Mutating a nanobody against Arabidopsis BUB3.3

BUB3.3 is a mitotic checkpoint protein from Arabidopsis thaliana. The site considered here is built mostly from loops, where acidic side chains lie among aromatic and aliphatic ones.

Target sequence: MSGDRLEFENPIEDAVSRLRFSPQSNNLLVASWDSYLRLYDVESSSLSLELNSQAALLDCCFENESTSFTSGSDGFIRRYDLNAGTVDTIGRHDDISTSIVYSYEKGEVISTGFDEKIKFWDTRQRESLVFSTDAGGAVGCVTVSGNNLVVCVDASMHIYDLRNLDEAFQSYASQVEVPIRCITSVPYSRGYAVGSVDGRVAVDFPNTSCSSEIKYSFRCHPKSRNGRLDGVCINAIEFSPCGSGTFVTGDNEGYVISWNAKSRRRLNELPRYSNSIASLAFDHTGELLAIASSHTYQDAKEKEEAPQVFIHRL

Starting nanobody: QVQLQESGGGLVQPGGSLRLSCAASGFTFSSFAMSWVRQAPGEGREWVSSISWSGGYTFYADSVKGRFTIARDNVKNTLYLLMDSLKSDDTAVYYCAKHKYGLPWSRFDHWGQGTQVTVSS

Folding the sequences together gives this model.
Amino acid sequence: MSGDRLEFENPIEDAVSRLRFSPQSNNLLVASWDSYLRLYDVESSSLSLELNSQAALLDCCFENESTSFTSGSDGFIRRYDLNAGTVDTIGRHDDISTSIVYSYEKGEVISTGFDEKIKFWDTRQRESLVFSTDAGGAVGCVTVSGNNLVVCVDASMHIYDLRNLDEAFQSYASQVEVPIRCITSVPYSRGYAVGSVDGRVAVDFPNTSCSSEIKYSFRCHPKSRNGRLDGVCINAIEFSPCGSGTFVTGDNEGYVISWNAKSRRRLNELPRYSNSIASLAFDHTGELLAIASSHTYQDAKEKEEAPQVFIHRL
Amino acid sequence: QVQLQESGGGLVQPGGSLRLSCAASGFTFSSFAMSWVRQAPGEGREWVSSISWSGGYTFYADSVKGRFTIARDNVKNTLYLLMDSLKSDDTAVYYCAKHKYGLPWSRFDHWGQGTQVTVSS
């Protein structure tokens, strides 16, 4: 296992669902099914706070250094004041809320849920809920980049133009042709990289006008002699912010693998972690990679050893 | 005190139908996903079906898909399993199970006593 293991005052008691670095600092959010949102200062190697909620947390995001949000099993969207150490609710989905992201272009929080809704929240307003639209199905994962929101439903990307939310979403069938488990934006293009439940990565370019943006796909694990790595779910995919084309994948067998999307080369593989890789996050410089070794409950064969979070220096 | 009480089991002919009920008390029923799990004689427990806390999302084992329907009534705090086209392989004790969290794929923390379903000609 590679990297420095983080230590917490209250040990993580159940799955880690999401890791997020601040876009401006080395503060790390850790969302867990044990209902705690944890803030860790990676630079000082110290826990800054732990805030308990009433539900399993499924996703988290930063608005800024002092404010963050979670989505959870009870459908509540919670806002956290990271300076005061307080939490309140700003609204709710009519079932489980699975994903939450912040759009800096709109200045709004965007959440998705099992009620098949996408909800937009602006805490600068008296009523935080400012818009709601259909996701077109059960949402598997979400990303936001500039004016585009992408919501993955099965093998499709449902693409919303944040400037024109009254219009129907565009449906784009991913090359993987099986359920998409994770998605990230390609930082130097209008492309998206997706990881599938059956161990594939695709780089897709919906609506490209650039002839050099050619879609491709591959398996993360070449067919091995024992077949154990065949069909291993890709739980996490993240690009380095530094523009080199480096990205990492994390899977249900505990492998973290780095790739270069421009050269299409496999770069490096970290020593295997004891649990599945549930989440990955780069810090804003690309010098640090946070790694959650945790069960995901997505596969009955997963090991359920104690969840751990590691910081790997690149 | 969490209590889960199943009813509606019995003896039925192949191709027949049954409706199972599970009365829930001692917790906020509408905040939790619920499941049906069965155990055939001499075998381990087998997951049958799950339902989200609002009732809007349902999951089925391949062996029962298209024949069984899970439902819930959050006003009456009752979970249901409607079983159609029953086969001898469906013979089992059926348990109502509460998930630890509001998530239908999380672990169970409470079980009912079970109700016997016997499908025999």

All structures and binding changes described here are computed, not measured. Residues are numbered sequentially along each chain, not by an antibody scheme.

The nanobody starts with two loops on the target. In CDR2, S52, W53 and S54 gather around target D95, while Y57 rests on target F114. In CDR3, Y101, L103, W105 and S106 surround target W33, and R107 pairs with target E304. Each variant is made from the running best and compared with it.

Would Y101->I, L103->M and S106->V be worth adopting? Prediction: No, binding declines sharply.

All three CDR3 positions originally touch target W33, and isoleucine cannot reproduce tyrosine's hydrogen bond to target D14. That may matter, but the variant has no reliable pose from which to read new contacts.

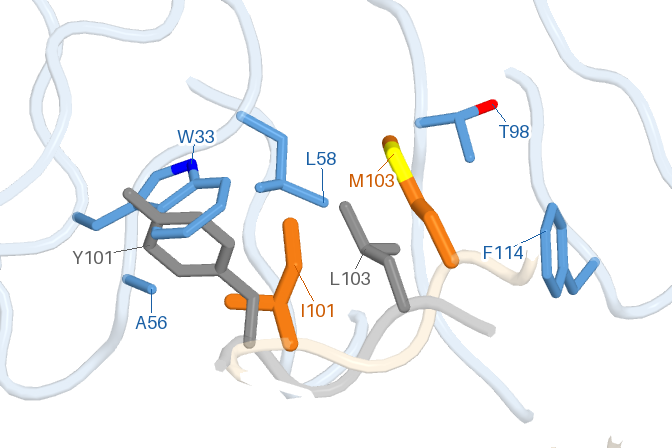
Y101->I and L103->M near target W33 and A56, with the old binder overlaid on the new pose (old side chains gray, new orange, target blue). Each close-up shows one of several predicted models, with close polar atoms joined by dashes; the text goes by what most predictions agree on, which may be fewer bonds.

Do S52->G, S54->K, Y57->L and R107->Y favour binding or disfavour it? Prediction: They strongly disfavour it.

The mutations remove both hydroxyls that bond to target D95, the ring against target F114 and the charge facing target E304. Any of these losses could contribute, and the pose is again uncertain.

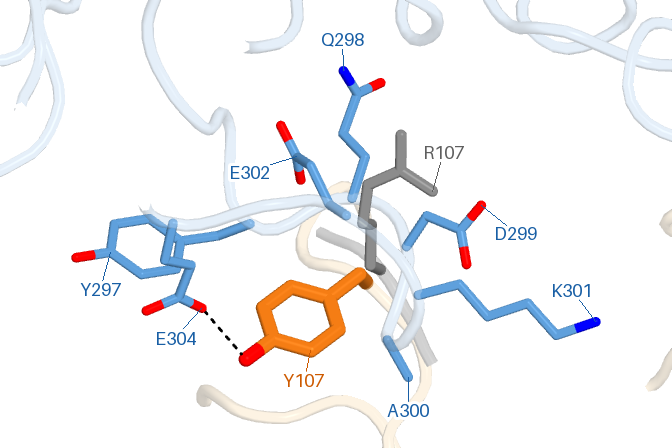
R107->Y near target Y297 and E304, with the old binder overlaid on the new pose.

Do A33->S, Y57->S and H110->Y reduce affinity? Prediction: No, they leave it about as it is.

Binder S57 still touches target F114 and bonds to its backbone, perhaps offsetting the lost contact with target A138. In CDR1, S33 only grazes target I96, and CDR3 position 110 has no lasting contact either way. The starting design remains the running best.

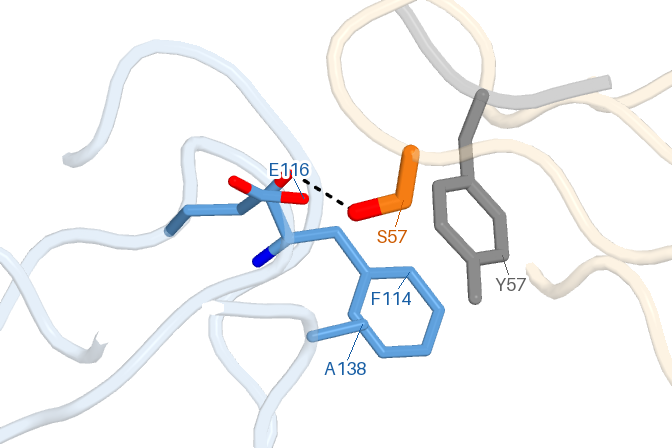
Y57->S beside target F114, E116 and A138.

Does the variant with Y57->S, L103->M, S106->A and H110->Y bind more strongly? Prediction: Yes, much more strongly, and it becomes the running best.

Binder S57 now hydrogen-bonds to target D95. M103 keeps target W33 and I96 while trading L58 and S73 for A56, and binder A106 only brushes W33. Binder K100 gains a salt bridge to target D14. The previous variant shares the mutations at 57 and 110, which hints that the pair at 103 and 106 matters, though neither is isolated.

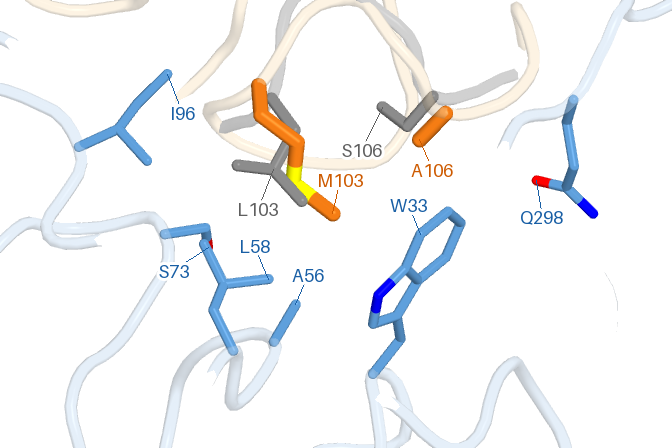
L103->M and S106->A among target W33, A56 and I96.

Do F32->Y, F59->W and M103->I hurt binding? Prediction: Yes, they hurt it.

Position 32 in CDR1 stays off the target, and position 59 in CDR2 meets target F114 with either ring. I103 exchanges target A56 for L58 and S73. Binder S57 loses its bonds to target D95, but W53 and S54 gain others, so the contacts give no clear cause.

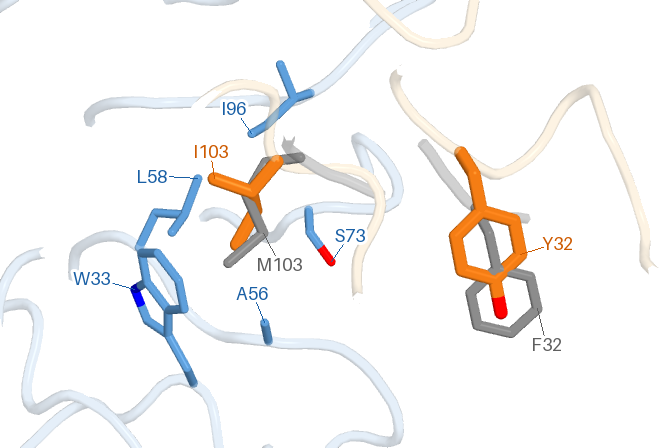
M103->I and F32->Y, with target W33, L58 and I96.

Would F32->Y and K100->R be worth keeping? Prediction: Not especially; binding barely changes, and neither is carried forward.

Arginine preserves lysine's salt bridge from CDR3 to target D14, suggesting that either positive side chain serves. Binder Y32 again finds no steady partner.

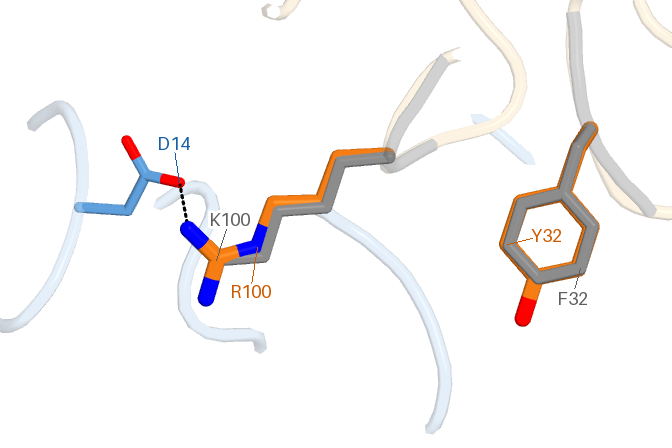
K100->R and F32->Y, with target D14.

Do F32->Y, G56->K, S57->T, M103->I and A106->M favour binding or disfavour it? Prediction: They favour it slightly, and all five enter the running best.

Where glycine hardly reached target D95, K56 lies against target D115 and E116, plausibly good company for a positive charge. T57 leaves D95 for target F114 and A138, bonding to the F114 backbone. I103 contacts target W33, L58 and S73, and M106 forms a backbone-to-backbone hydrogen bond with target Y297. The gain belongs to the whole set.

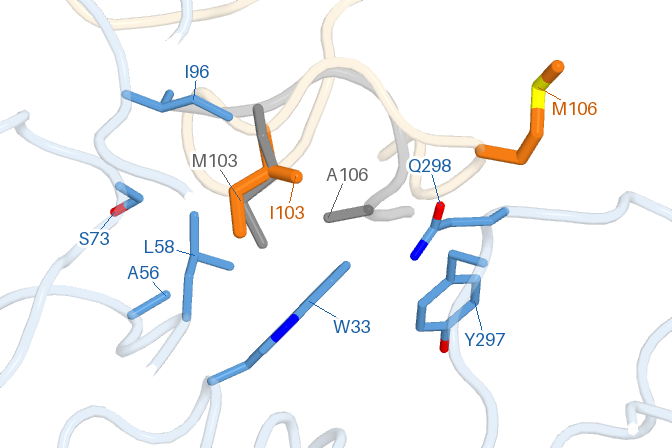
M103->I and A106->M near target W33, L58 and Y297.

Do F27->G and K65->R reduce affinity? Prediction: Yes, they reduce it.

Neither CDR1 position 27 nor framework position 65 holds a target contact, before or after. The effect may be indirect: binder K100 loses its bridge to target D14, and I103 slips off target W33 and L58, although its neighbours gain packing.

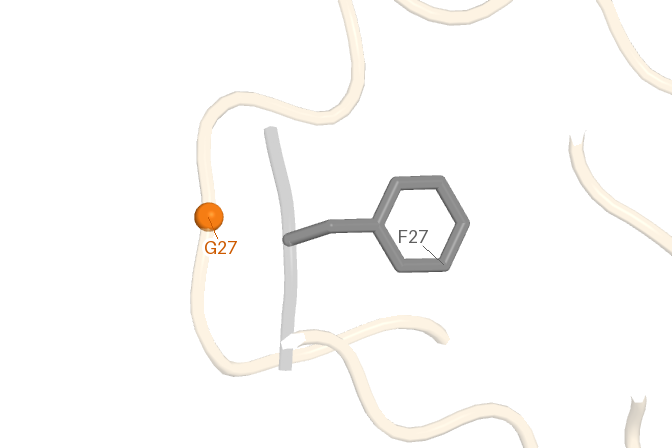
F27->G, with no target residue near enough to draw.

Does the variant with R107->K and Y110->H bind more strongly? Prediction: No, it appears to bind more weakly.

Lysine retains arginine's salt bridges to target D14 and E304, its packing against W33 and Y297, and its hydrogen bond to Y297. Binder position 110 remains out of contact. The contacts do not account for the decline.

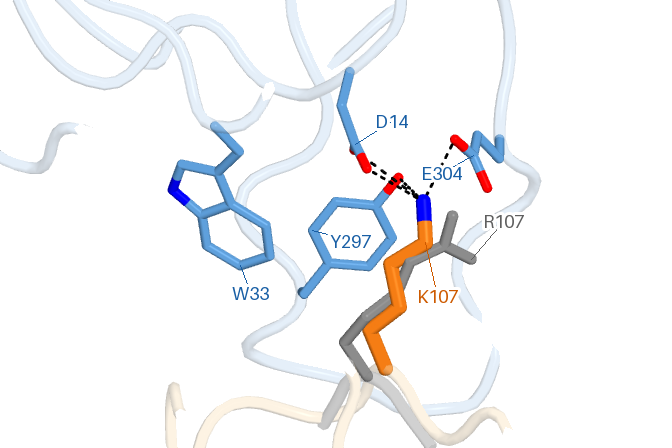
R107->K among target D14, W33, Y297 and E304.

Do T57->W and M106->S hurt binding? Prediction: Yes, severely.

Tryptophan keeps threonine's contacts and adds target E116, but S106 lacks the backbone bond to target Y297. Binder F59 also loses target F114, and K100 its bridge to target D14. The bulky ring may disturb its neighbours, or serine may be too polar beside target W33.

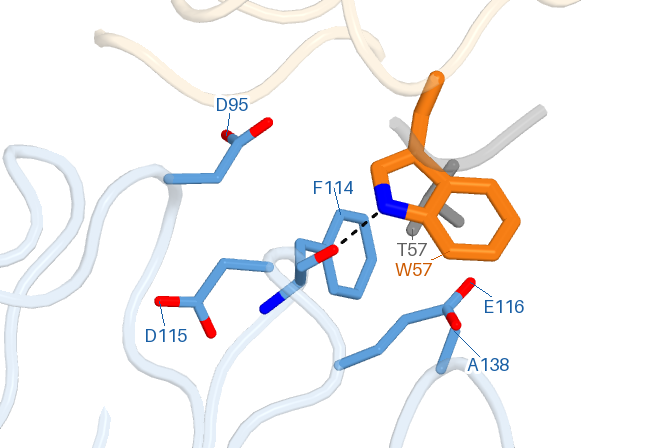
T57->W beside target F114, E116 and A138.

Would F27->G, T57->I and M106->A be worth adopting? Prediction: Yes, binding improves slightly, making this the running best.

I57 gives up the hydrogen bond to target F114 but nestles against F114, E116 and A138. A106 trades the bond to target Y297 for packing against W33, while G27 stays out of contact. Binder W53 and W105 both gain target I96. Better nonpolar packing may outweigh the salt bridges that binder K100 and R107 lose with target D14.

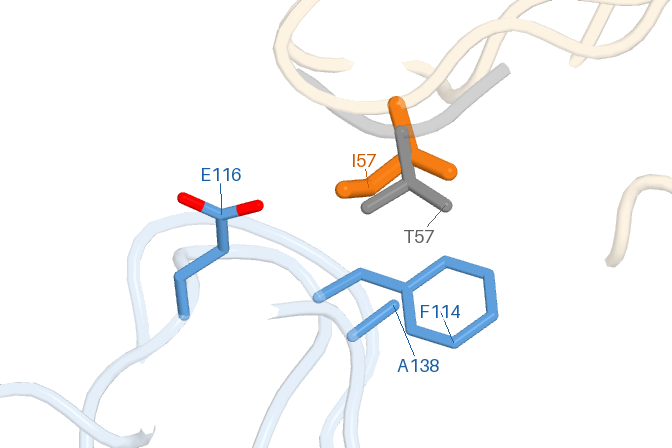
T57->I beside target F114, E116 and A138.

Do G27->F, I57->V and Y110->V favour binding or disfavour it? Prediction: They disfavour it.

Valine, one carbon smaller, keeps target F114 but no longer reaches E116 or A138. That is a plausible cause, although binder positions 27 and 110 could act without touching the target, and Y101 also loses a backbone bond to target S73.

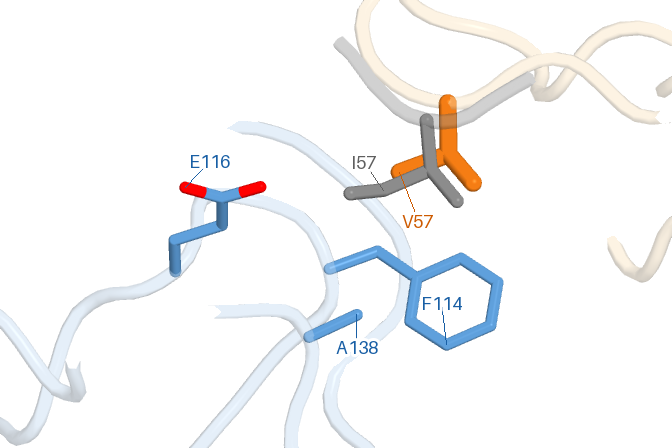
I57->V beside target F114, E116 and A138.

Does A106->W reduce affinity? Prediction: Yes, it reduces it greatly.

Alanine sits against target W33, whereas tryptophan meets target A300 instead. Binder Y101 loses target A56 and S73, and W53 loses target D74. Here a single mutation is responsible. Since flexible methionine was accommodated earlier, the trouble is probably the ring's rigid bulk.

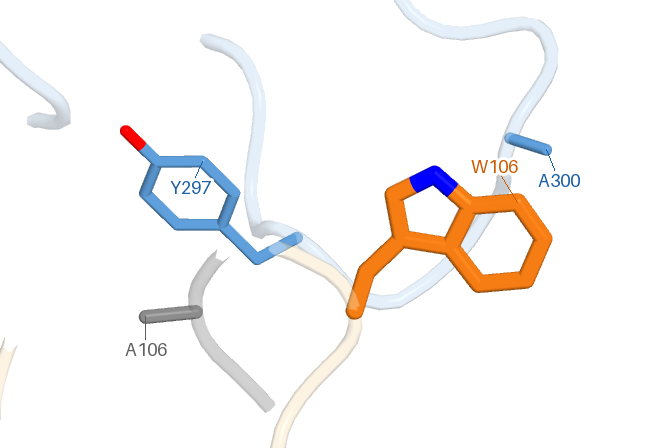
A106->W near target Y297 and A300, with the old binder overlaid on the new pose.

Do R107->K and Y110->H, made on the present running best, give stronger binding? Prediction: No, it appears comparable, and the pair is not kept.

Both arginine and lysine lie against target Y297 and form a salt bridge with E304. The same mutations were predicted to weaken an earlier design, so their cost seems to depend on the surrounding sequence.

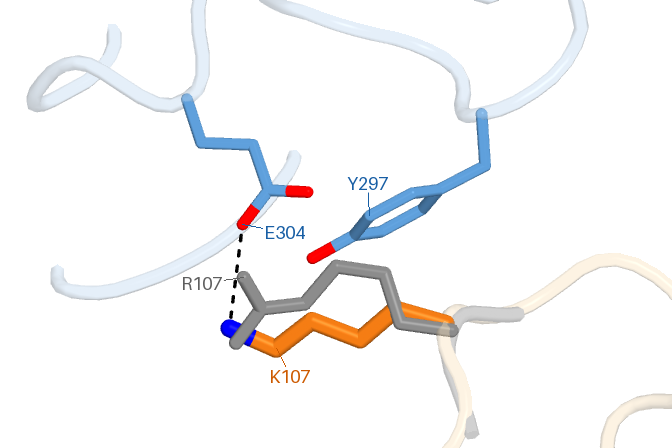
R107->K beside target Y297 and E304.

The best design overall is the eleventh variant, predicted to bind far better than the start, with a confidently modelled interface. It carries F27->G, F32->Y, G56->K, Y57->I, L103->I, S106->A and H110->Y.

Final sequence: QVQLQESGGGLVQPGGSLRLSCAASGGTFSSYAMSWVRQAPGEGREWVSSISWSGKITFYADSVKGRFTIARDNVKNTLYLLMDSLKSDDTAVYYCAKHKYGIPWARFDYWGQGTQVTVSS

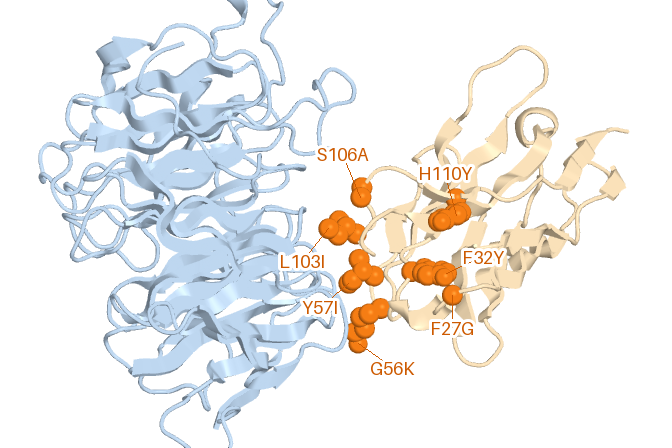
The final complex, with BUB3.3 pale blue, the nanobody pale orange and side chains that differ from the start as orange spheres.

The predictions favour a binder that combines polar anchors with close nonpolar packing. In CDR2, that means S52 and S54 bonding to target D95, W53 packed alongside, K56 by target D115 and E116, and I57 and F59 against target F114. In CDR3, it means Y101 bonding to target D14 and joining I103, W105 and a small A106 around target W33, with a positive side chain at 107, most safely arginine, facing target E304.

The clearest thing to avoid is tryptophan at binder position 106. On the less direct evidence of combined mutations, the predictions also favour isoleucine over valine or tryptophan at 57, and leaving the polar anchors at 52, 54, 101 and 107 in place.